# Mutating a minibinder against a DUF3168 protein

The target is a bacterial DUF3168 domain-containing protein.

Target sequence: MSTTLAIADAVVASLNAGGFDPPLGAVRRYQPTFELADLAALRVSVVPRSLEMTNATRATGYFDCAIDIGVQKKLDGDAEIDGLVSLVERIADHLRQKRLPTASEAAFVSIANEPVVALEHLDQHRAFTSILTVTYRVRR

Starting binder: HNPDAIARVIVRPPGDGADVRIRVRFASDDPEALRELEDMLREVARFMKDIGARGYDLVVEAEKYPETKERVADRFRRIVAEIYQ

Nothing here comes from experiment: the structures and the effects on binding are all computational predictions.

## The binder's helix

Q: Is A33E, in the binder's first helix, worth making?

A: Probably not; binding is predicted to fall. A33 only grazes target T57, and the glutamate only grazes target N55. Meanwhile, binder D4 loses its hydrogen bonds to both, so the longer, charged side chain may unsettle the start of the binder's first strand.

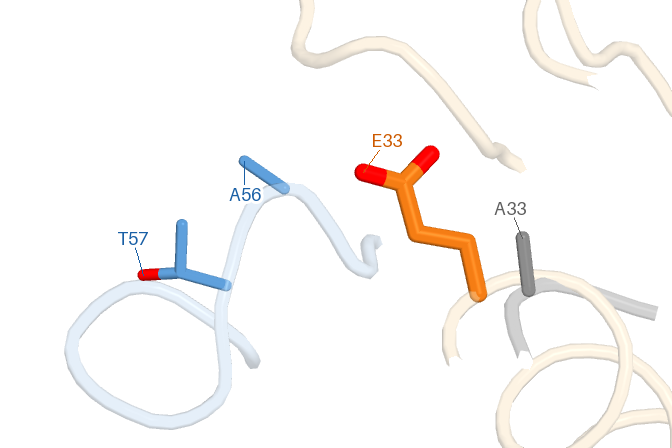
A33E near target A56 and T57, with the old side chain gray, the new one orange and target residues blue. In every panel, a dashed line is a polar contact in that particular model; the text follows the consensus of the predictions, so the two can differ.

Q: Does V44S, further along the helix, leave binding intact?

A: Yes, and predicted binding improves, making this the incumbent. Valine and serine both just brush target M53, while binder P3 replaces I6 and M40 against target T54. These contacts do not clearly explain the gain.

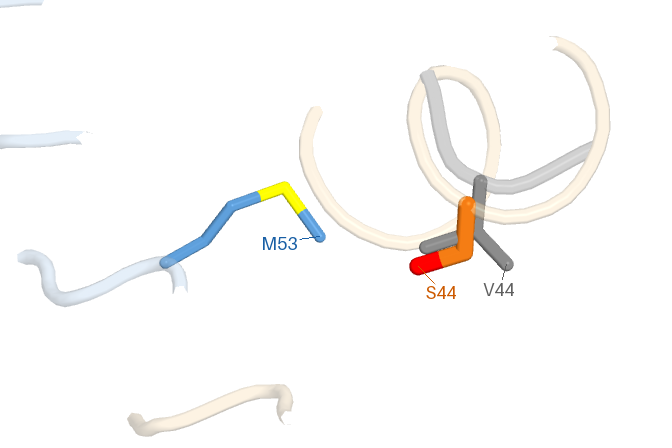
V44S beside target M53.

Q: Does S44Y make the binder stickier?

A: No, it is predicted to be far less sticky, and no reliable binding pose emerges. With serine preferred to valine and tyrosine faring badly, the space beside target M53 probably suits a small side chain.

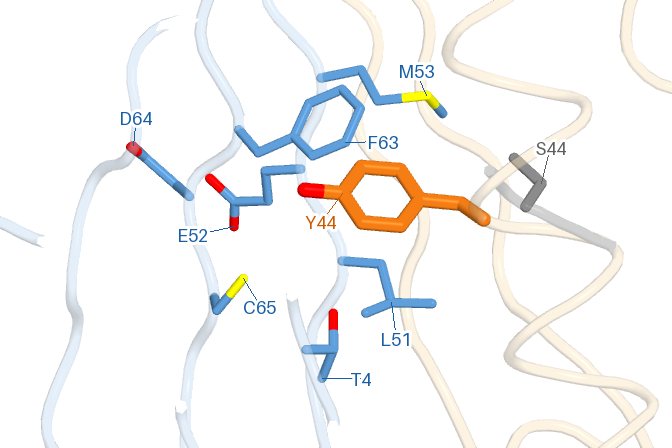
S44Y among target residues including L51, M53 and F63.

## The strand, its loop and the neighboring helix

Q: Is P13S, in the loop after the binder's first strand, worthwhile?

A: Not for binding; little change is expected, so proline stays. P13 lightly touches target P32 and T33, whereas serine, which has the backbone NH that proline lacks, hydrogen-bonds to target R49. The binder also shifts: its I6 pairs with target N55, while its A5 and A7 lose their backbone bonds to target N55 and M53. Gains and losses may cancel.

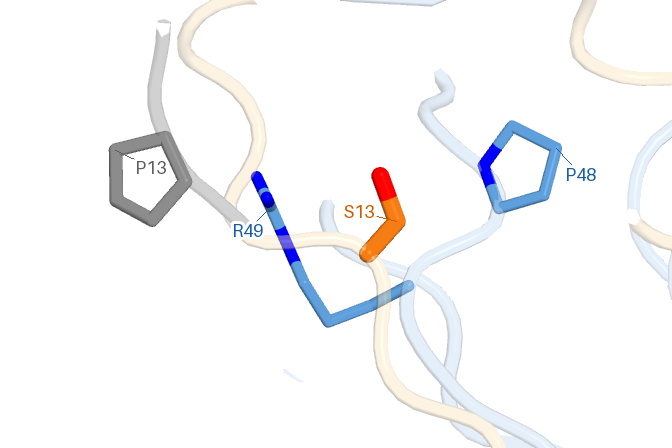
P13S near target P48 and R49, with the old binder laid onto the new pose.

Q: Does binding survive loop mutation P13E together with L37Y, M40I and D50E in the helix?

A: No, predicted binding is badly impaired, and the pose becomes uncertain. In the incumbent, P13 and L37 make little or no contact, but M40 rests against target M53 and N55, and D50 hydrogen-bonds to target S2. Disturbing those contacts could be costly, though no single mutation can be blamed.

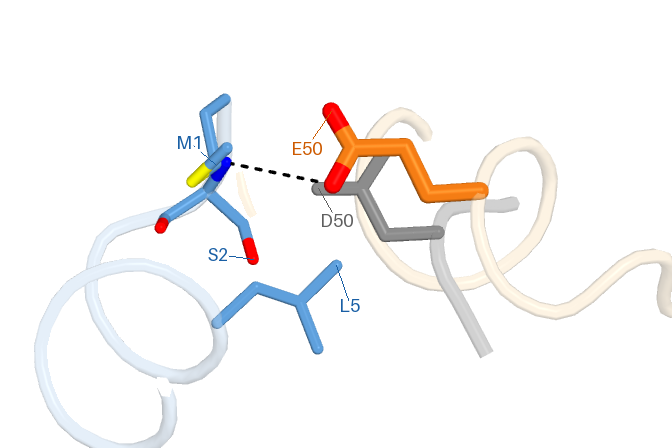
D50E with target M1, S2 and L5.

Q: Does V9M, in the strand, make the binder stickier?

A: No, it is computed to be much less sticky, with no dependable pose. V9 pairs its backbone with target L51. Branched valine favors strand geometry, and the longer, flexible methionine may support that pairing poorly.

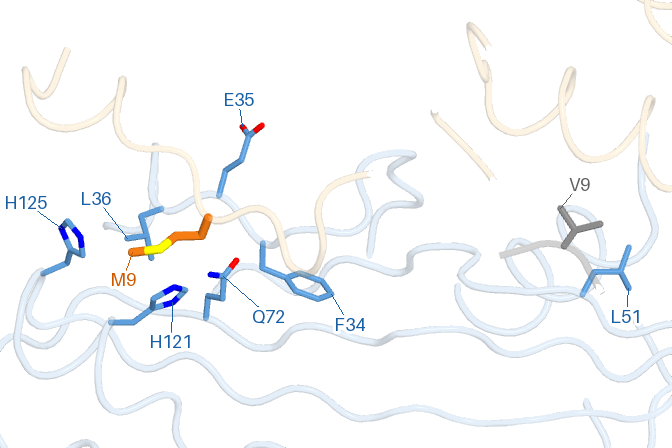
V9M laid onto the earlier design's pose, near target residues including F34, L36 and L51.

Q: Is it worth combining D4Q, A5L and I10W in the strand with R12Y in the loop?

A: Probably not; a steep fall in binding is predicted. Binder L5 keeps the backbone bond to target N55, W10 gains packing against target S50, and Y12, like the arginine, only skims target P32. However, Q4 loses the aspartate's hydrogen bonds to target N55 and T57 and its contact with A56. That echoes the A33E round and may contribute to the fall.

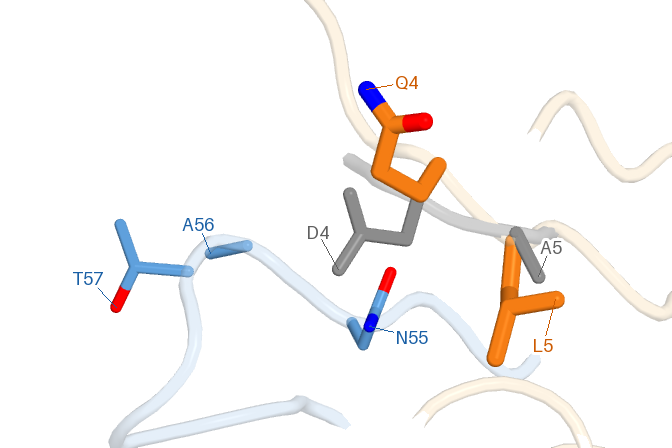
A5L and D4Q beside target N55, A56 and T57.

Q: Do strand mutations A5V, A7E and R8Y, plus R46E in the helix, leave binding intact?

A: No, modelled binding is far weaker, and the binder cannot be placed reliably. In the incumbent, A5 and A7 pair with target N55 and M53, R8 lies against target E52, and R46 grazes target S2. Putting a charge beside the target's nonpolar M53, or removing a positive one beside its E52, could each hurt.

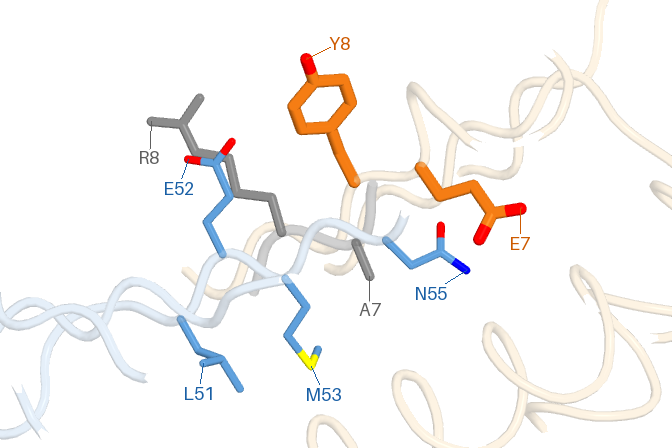
R8Y and A7E laid onto the earlier design's pose, with target L51, E52, M53 and N55.

Q: Is the binder stickier with M40Q alone?

A: No, it is expected to be far less sticky, with no convincing pose. Glutamine is close to methionine in size but polar, which suggests that this helix position needs hydrophobic character where it meets target M53 and N55.

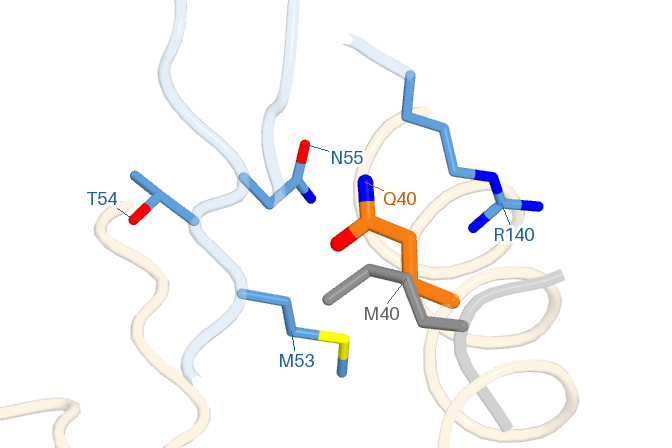
M40Q with target M53, T54, N55 and R140.

Q: Are I10L, V11A, R12Q and M40R, spanning strand, loop and helix, worth making together?

A: Probably not; predicted binding drops sharply and the pose is unresolved. Binder I10 and R12 hardly reach the target, but V11 nestles against target P32 and R49. Alanine offers less packing surface there, and M40R brings a charge toward target M53. Either could contribute.

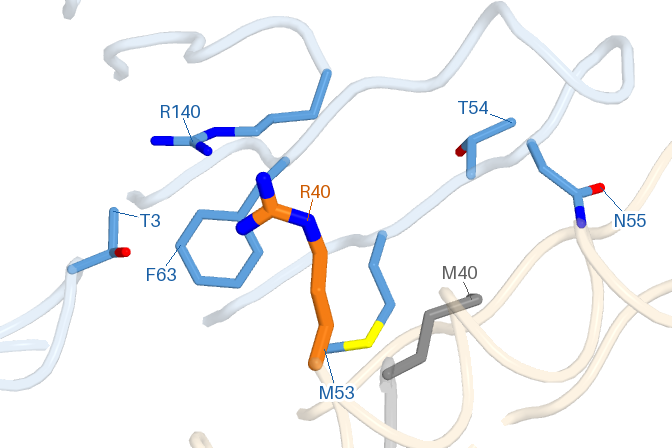
M40R among target residues including M53, F63 and R140.

Q: Does V11Y, at the strand's end, preserve binding?

A: No, it severely impairs predicted binding. Tyrosine keeps the backbone pairing with target R49 but loses valine's packing against R49 and P32. The pose shifts, separating binder P14 from target P32 and T33, and binder F47 from target L51. The ring is probably too bulky here.

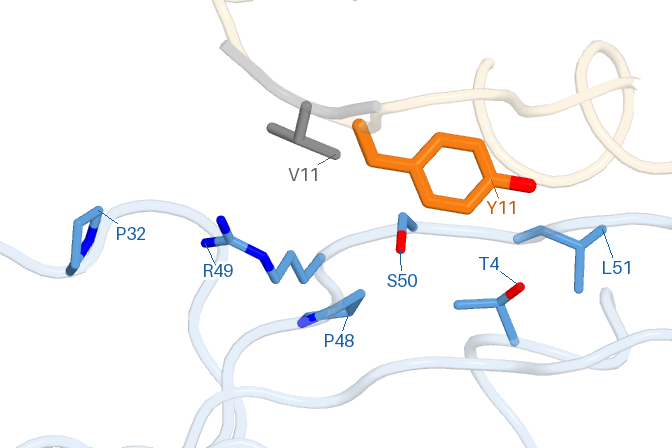
V11Y near target residues including P32, R49 and L51.

Q: Is the binder stickier with A7I in the strand, R12G in the loop, and L37I and D39R in the helix?

A: Yes, it is predicted to be stickier, and it becomes the incumbent. Binder I7 keeps alanine's backbone bond to target M53 and adds hydrophobic packing against it. Binder R39 hydrogen-bonds to the backbone of target R140, where the shorter aspartate had no stable contact. Positions 12 and 37 still make little or no contact. A7I and D39R are plausible contributors, but neither is tested alone.

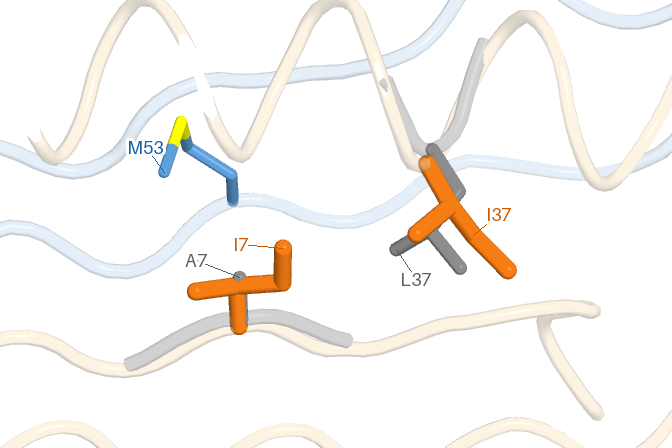
A7I and L37I, shown with target M53.

## Contacts with the target's N-terminus, strand and loop

Q: Is R46M, in the helix, worth making?

A: Not for binding; no real change is expected, and arginine stays. Both side chains lie against target S2, so the charge seems dispensable.

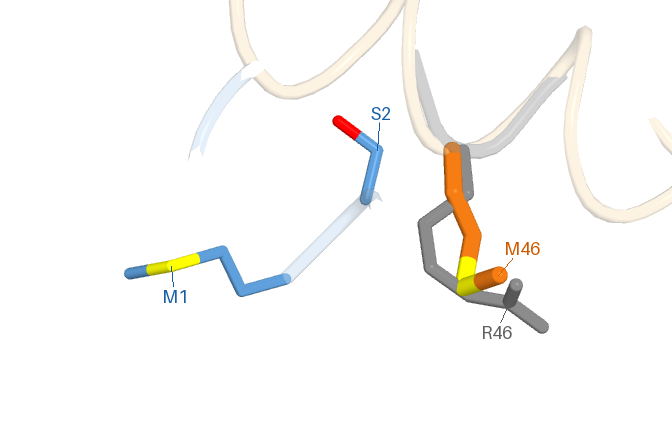
R46M beside target M1 and S2.

Q: Does R8K, in the strand, leave binding intact?

A: Yes, predicted binding is essentially untouched, and the incumbent stands. Arginine's salt bridge with target E52 gives way to lysine packing against the same residue. The bridge itself appears unnecessary, at least while a positive side chain remains.

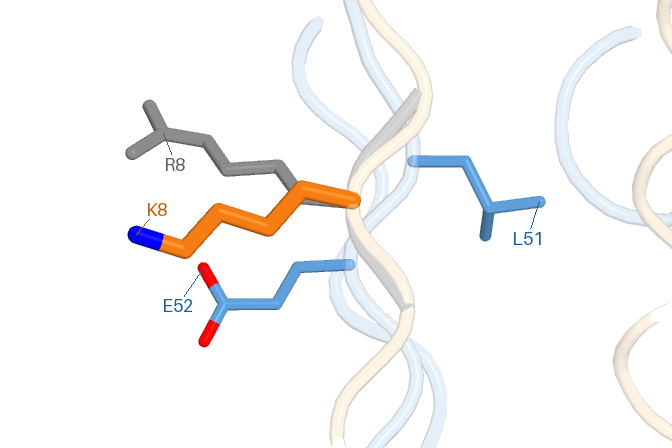
R8K with target L51 and E52.

Q: Does I7S in the strand, with E43Y, F47L and D50S in the helix, make the binder stickier?

A: No, it is modelled as far less sticky. Binder Y43 retains glutamate's hydrogen bonds to target T3, but L47 loses contact with target P48, and the serine at position 50 loses the bonds to target S2. The strand also slips out of register: binder S7 pairs with target N55, and binder V9 takes over target M53. The smaller side chains may hold the original alignment less well.

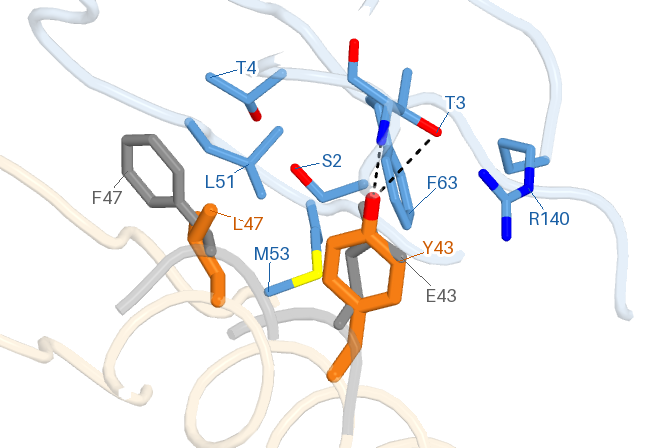
E43Y and F47L among target residues including T3, L51, M53 and F63.

Q: Is P14D, in the loop, worthwhile?

A: Not for binding, which is predicted to stay about the same, so proline remains. Aspartate gives up proline's packing against target P32 and T33, suggesting that this contact adds little.

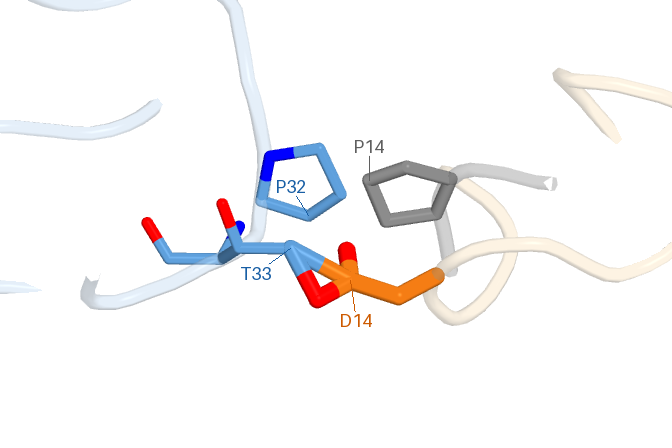
P14D near target P32 and T33.

## The whole interface

The best design carries V44S, A7I, R12G, L37I and D39R. It is predicted to bind far better than the starting binder, and its interface is modelled with confidence.

Final binder: HNPDAIIRVIVGPPGDGADVRIRVRFASDDPEALREIERMLRESARFMKDIGARGYDLVVEAEKYPETKERVADRFRRIVAEIYQ

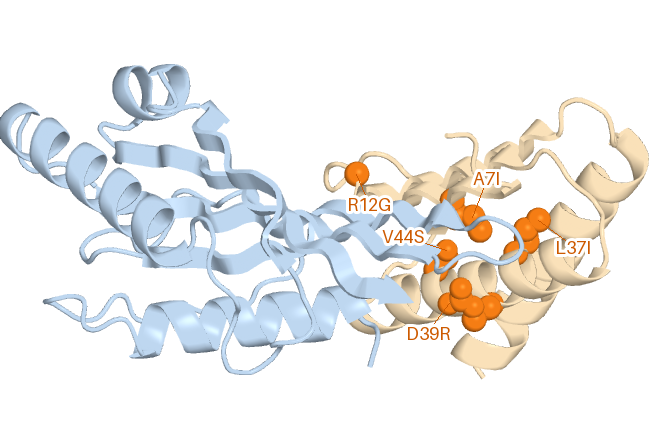
The final complex, with the target pale blue, the binder pale orange and side chains that differ from the start as orange spheres.

The predictions favor a binder strand whose positions 4, 5, 7, 9 and 11 pair with the backbone of target N55, M53, L51 and R49. Valine suits positions 9 and 11, and the best design has aspartate at 4 and isoleucine at 7.

On the binder's helix, they favor methionine at 40 and a small residue at 44, both near target M53. With less direct evidence, they also support aromatic F47 against target T4, P48 and L51, and hydrogen bonds from binder R39, E43 and D50 to target R140, T3 and S2, respectively.

Binder positions 8, 13, 14 and 46 tolerate the single mutations tried. The predictions argue against bulk at 11 or 44, methionine at 9, a polar residue at 40, and changes that cost binder D4 its hydrogen bonds to target N55 and T57 together.